Researcher: What surface does this nanobody cover on its target, a metazoan DJ-1/PfpI domain-containing protein?

The target sequence is: MTTKRVGILAEFNYEDLELWYPYYRLREEGFETFTIGPEQGKTYNSKHGYPCKAEVGIDDVNHEDLAALIIPGGFAPDYWRRDKRFLDLVKNMYQSGMYTRIAFRTT

The starting binder is: QVQLQESGGGLVQPGGSLRLSCAASGDVSNILIMGWYRQSPGKQRELVATIFKRGVTNHVYSVKGRFTISRENAKNAWYLQMNSLKPEDTGVYYCHAALRRNGDSWGQGTQVTVSS

Modeller: It covers a patch of strands, loops and helix, where the target's aromatic F34 lies among charged residues, including R5, E55, D60, E64 and D65. All three binder CDR loops reach it. Structures and outcomes alike are computed, with each effect judged by comparing predicted interfaces rather than by measurement. Numbering is sequential along each chain, without an antibody scheme. Each round edits the incumbent, the best binder design so far.

Researcher: The first round pairs L32F in CDR1 with N102S in CDR3. Is predicted binding preserved?

Modeller: Preserved and improved, in the prediction. Binder L32 rests against target D65 alone, whereas F32 also reaches R5, F34 and V61. Binder N102 only grazes the surface, while S102 hydrogen-bonds to the backbone of target E64. The broader ring and the shorter polar side chain may both fit better, but their effects can't be separated. Both edits carry forward.

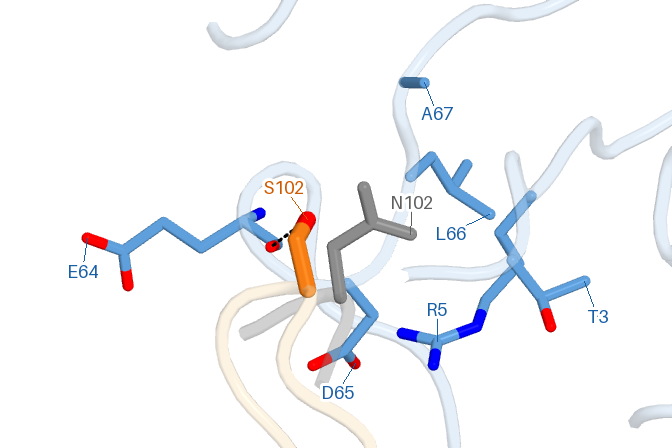
N102S near target R5, E64 and D65, with the old side chain gray, the new one orange and target residues blue. The close-ups each come from a single predicted structure, whose polar contacts are dashed; only those that persist from model to model count as bonds in the text.

Researcher: Would V56T with N58S, both in CDR2, make a stronger or a weaker candidate?

Modeller: Weaker, the prediction suggests. Binder T56 keeps valine's packing against target Q40, K53 and E55 and adds a hydrogen bond to Q40. However, binder N58 bonds to target Y23 and E55, and the shorter serine keeps only E55. That loss may outweigh the gain. The incumbent stays.

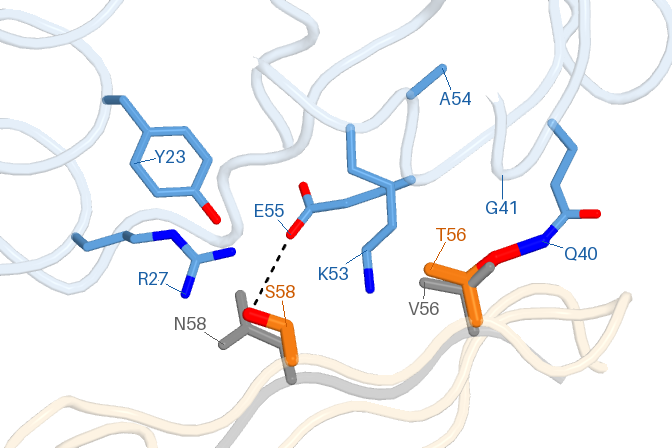
V56T and N58S near target Y23, Q40, K53 and E55.

Researcher: Give a verdict on G103A in CDR3: tighter, looser or the same?

Modeller: Much looser, as modelled. The backbone of binder G103 hydrogen-bonds to target R5, and with alanine the binder has no reliable placement. The loop may need glycine's flexibility or its lack of bulk.

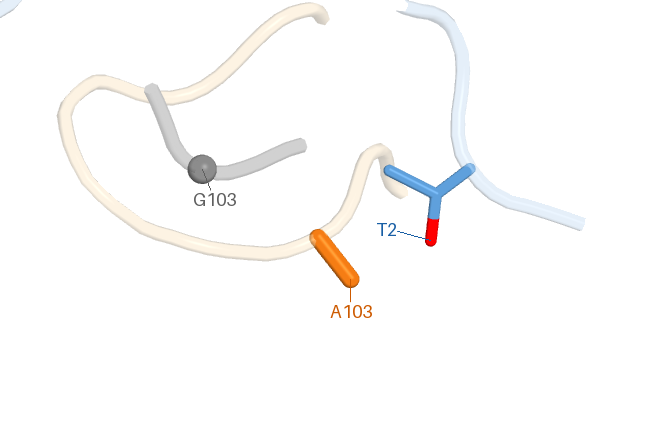
G103A near target T2.

Researcher: Is predicted binding preserved with R54S in CDR2?

Modeller: No, it's predicted to fall. Binder S54 still lies against target Q40 and gains a hydrogen bond to the E55 backbone, but arginine's salt bridge to D60 is gone. Although binder R100 now leans on target D60, binder F32 loses target F34 and V61, and binder V56 loses target Q40. Both the missing charge and the disturbed packing may contribute.

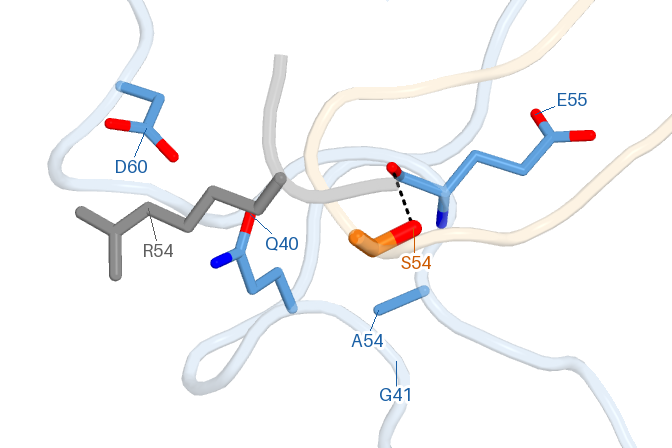
R54S near target Q40, E55 and D60.

Researcher: Is F52H, also in CDR2, a stronger or a weaker candidate?

Modeller: Far weaker, by prediction. Binder F52 sits against target F34, E55 and V56, while the variant finds no dependable docking position. Histidine is smaller and more polar, probably a poor match for that largely hydrophobic spot.

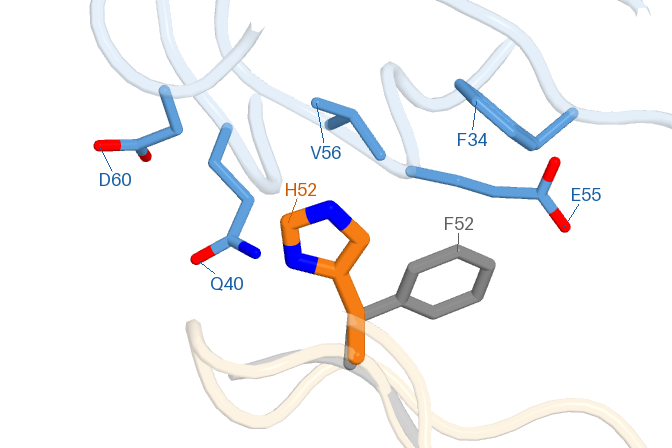
F52H laid onto the incumbent's pose, near target F34, E55 and V56.

Researcher: Tighter, looser or the same for H96D with S102N, in CDR3?

Modeller: Much looser in the model, with no trustworthy arrangement of the complex. Binder H96 only brushes target T3 and E32, but aspartate might repel E32. Restoring asparagine also puts binder S102's bonds to target E64 at risk. Either edit could be responsible.

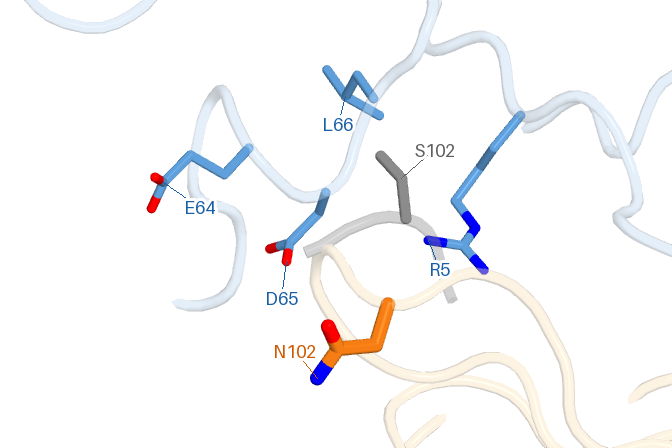
S102N laid onto the incumbent's pose, near target R5, E64 and D65.

Researcher: Does G103R preserve predicted binding?

Modeller: No, it's predicted to drop sharply. The binder can't be placed with confidence, so the fate of glycine's bond to target R5 is unknown. Small alanine and long arginine both fare badly, suggesting that this backbone position suits glycine specifically.

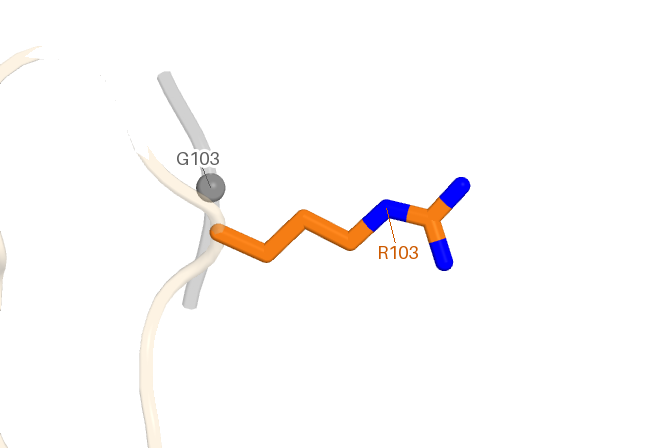
G103R, with no target residue close enough to be drawn.

Researcher: Would L99Q with D104Y, in CDR3, be stronger or weaker?

Modeller: Far weaker, as computed. In the incumbent, L99's backbone bonds to target R5, while binder D104 touches target T2 and hydrogen-bonds to T3. The variant has no convincing bound position. Tyrosine may be too bulky to replace the carboxylate, or glutamine may unsettle the loop.

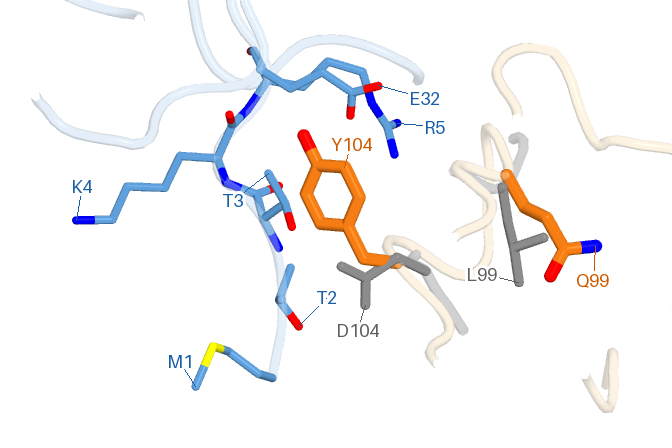
D104Y and L99Q laid onto the incumbent's pose, near target T2, T3 and R5.

Researcher: What is the verdict on R54L in CDR2 with R101M in CDR3?

Modeller: Much looser binding is predicted, and the placement is uncertain. Binder R54 and R101 form salt bridges with target D60 and E64 respectively. Neither uncharged replacement can do that, which plausibly matters on such an acidic stretch, though each edit's share is unknown.

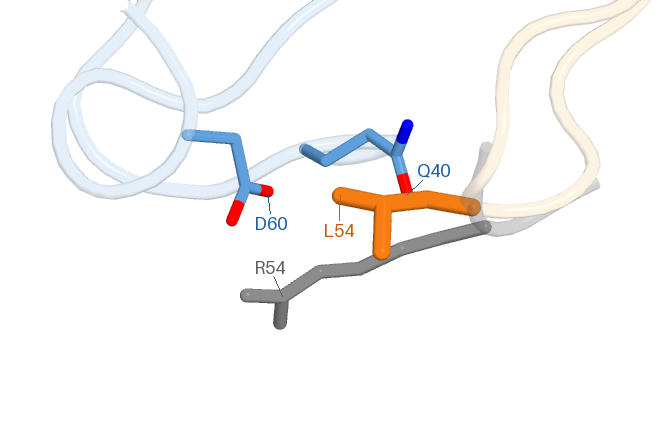
R54L laid onto the incumbent's pose, near target Q40 and D60.

Researcher: Is predicted binding preserved with V56H in CDR2?

Modeller: No, modelled binding is greatly reduced. Binder V56 nestles against target Q40, K53 and E55, and histidine yields no reliable complex. Threonine keeps that packing and is close to valine in size, so the ring may simply be too large.

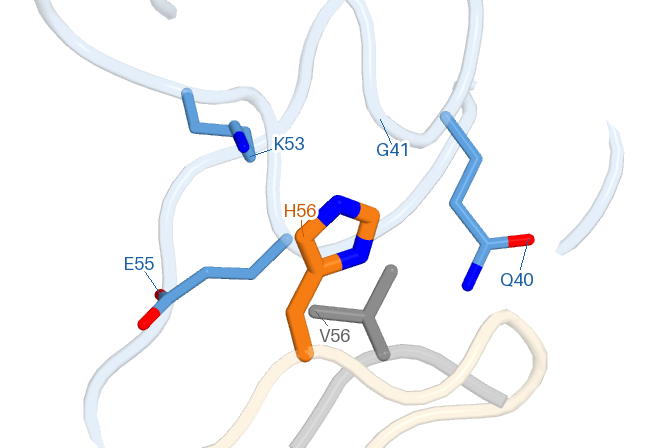
V56H near target Q40, K53 and E55.

Researcher: Would F32Y with R54K be a stronger or a weaker candidate?

Modeller: Far weaker, the prediction says, with no settled pose. Binder F32 contacts target R5, F34, V61 and D65, and binder R54 pairs with target D60. Tyrosine adds a hydroxyl, while lysine keeps the charge with less reach. Both edits look conservative, and this round can't tell their effects apart.

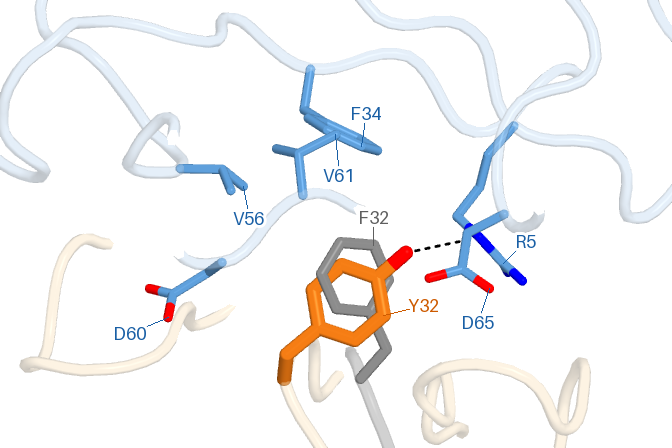
F32Y near target R5, F34, V61 and D65.

Researcher: Tighter, looser or the same for R100K in CDR3?

Modeller: Looser, as predicted by the model. Binder R100 both bonds to the backbone of target D60 and forms a salt bridge with D65. Lysine merely skims D65, and binder F32 loses target V61. Charge alone seems insufficient, perhaps because arginine's branched tip can serve two partners at once.

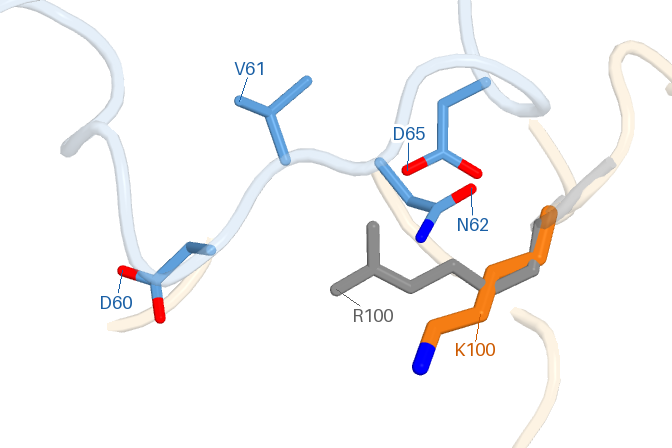
R100K near target D60, V61 and D65.

Researcher: Do H96N and R101Q together preserve predicted binding?

Modeller: No, computed binding falls steeply, and no clear placement emerges. Binder H96 has little contact, whereas binder R101 forms a salt bridge with target E64 and a backbone hydrogen bond to D65. Losing that charge is a plausible cause, but H96 could also support the loop's shape.

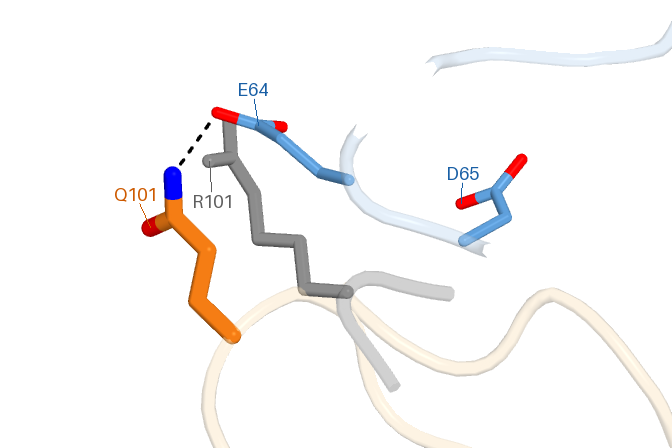
R101Q near target E64 and D65.

Researcher: Is F32Y alone stronger or weaker?

Modeller: Far weaker in the prediction, so this edit is damaging even without R54K. There is no dependable pose to inspect, but phenylalanine lies against target F34 and V61, where an added hydroxyl might be buried without a partner.

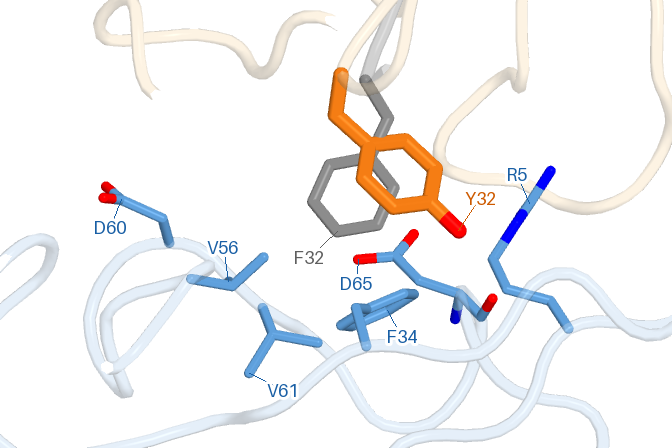
F32Y laid onto the incumbent's pose, near target R5, F34, V61 and D65.

Researcher: And the verdict on F32K?

Modeller: Much looser, as modelled, again without a credible placement. Lysine removes the ring and would bring a positive charge near target R5 and the hydrophobic F34 and V61. Together with tyrosine's result, that suggests a need for a nonpolar side chain.

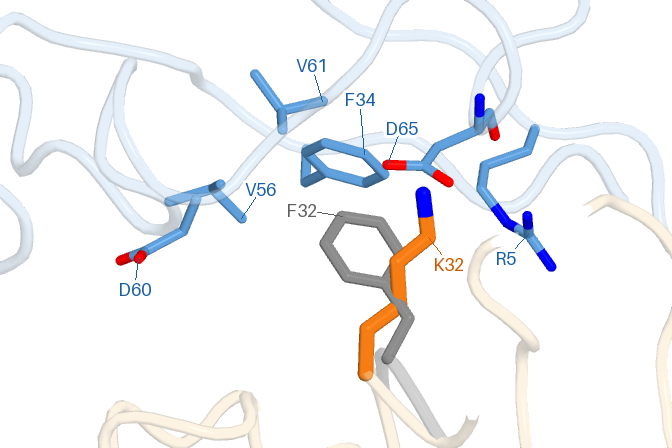
F32K laid onto the incumbent's pose, near target R5, F34 and V61.

Researcher: Is predicted binding preserved with N58R and H96L?

Modeller: No, a large reduction is predicted. Binder R58 keeps asparagine's bond to target Y23, adds one to the T33 backbone and forms salt bridges with E32 and E55, but crowds the positively charged R27. Binder L96, like histidine, makes little contact. Meanwhile binder F32 loses target F34 and V61, and binder L99 loses its bond to target R5. Repulsion and those losses may outweigh the gains, and the first round's design remains the incumbent.

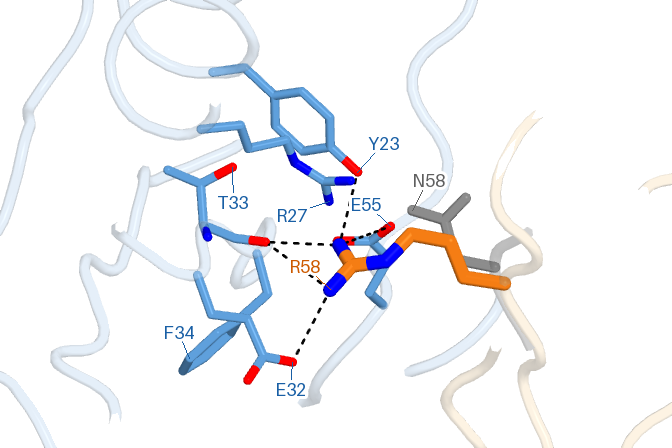
N58R near target Y23, R27, E32 and E55.

Researcher: Would D104E in CDR3 be a stronger or a weaker candidate?

Modeller: Stronger, the prediction suggests. Binder E104 keeps aspartate's contact with target T2 and its hydrogen bonds to T3's backbone and side chain, and now also packs against T3. The extra methylene probably allows a closer fit with the same chemistry. This edit is kept.

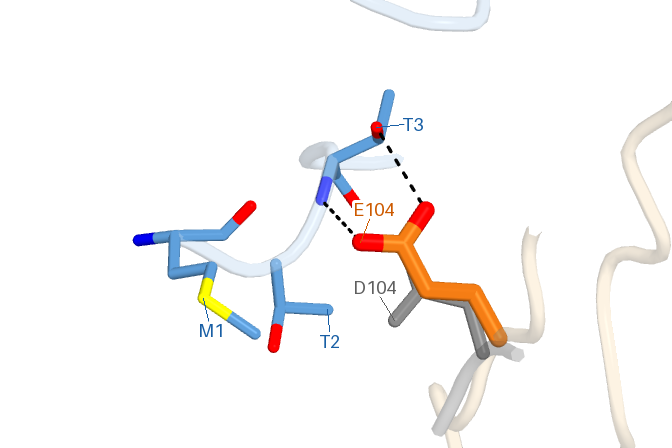
D104E near target M1, T2 and T3.

Researcher: Which design is best overall?

Modeller: The one carrying L32F, N102S and D104E. It is predicted to be far better than the start, with moderate confidence in its interface.

Its sequence is: QVQLQESGGGLVQPGGSLRLSCAASGDVSNIFIMGWYRQSPGKQRELVATIFKRGVTNHVYSVKGRFTISRENAKNAWYLQMNSLKPEDTGVYYCHAALRRSGESWGQGTQVTVSS

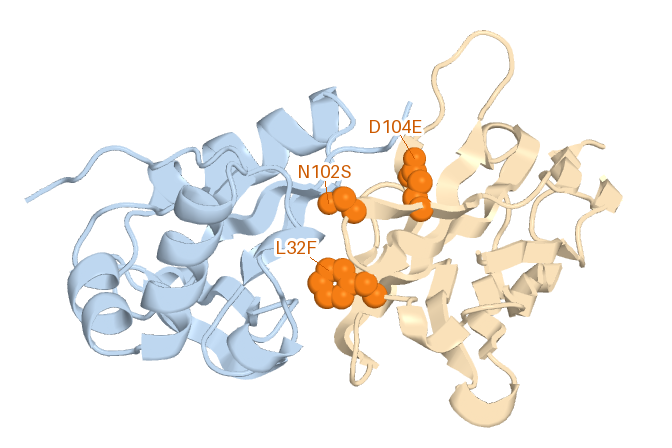
The final complex, with the target pale blue, the binder pale orange and side chains that differ from the start as orange spheres.

Researcher: What does this target want from a binder?

Modeller: The predictions favor a nonpolar core, with binder F32, I33 and F52 gathered on target F34, and the rings extending over target V56 and V61. They favor positive partners for the acidic stretch: binder R100 for target D65, binder R101 for target E64, and a basic CDR2 residue for target D60. In the final model, binder K53 supplies that last bridge while R54 rests on target Q40.

Around these, they favor a compact binder V56, binder N58 bonding to target Y23 and E55, a small polar S102 at the target's E64 backbone, and an acidic E104 at target T2 and T3. The backbones of binder L99 and G103 hold target R5.

They disfavor polar replacements for the binder's two interface phenylalanines, anything larger than glycine at 103, a bulky ring at 56, and replacing the interface arginines, even with lysine at 100. New peripheral contacts appear to be a poor trade when they disturb the core.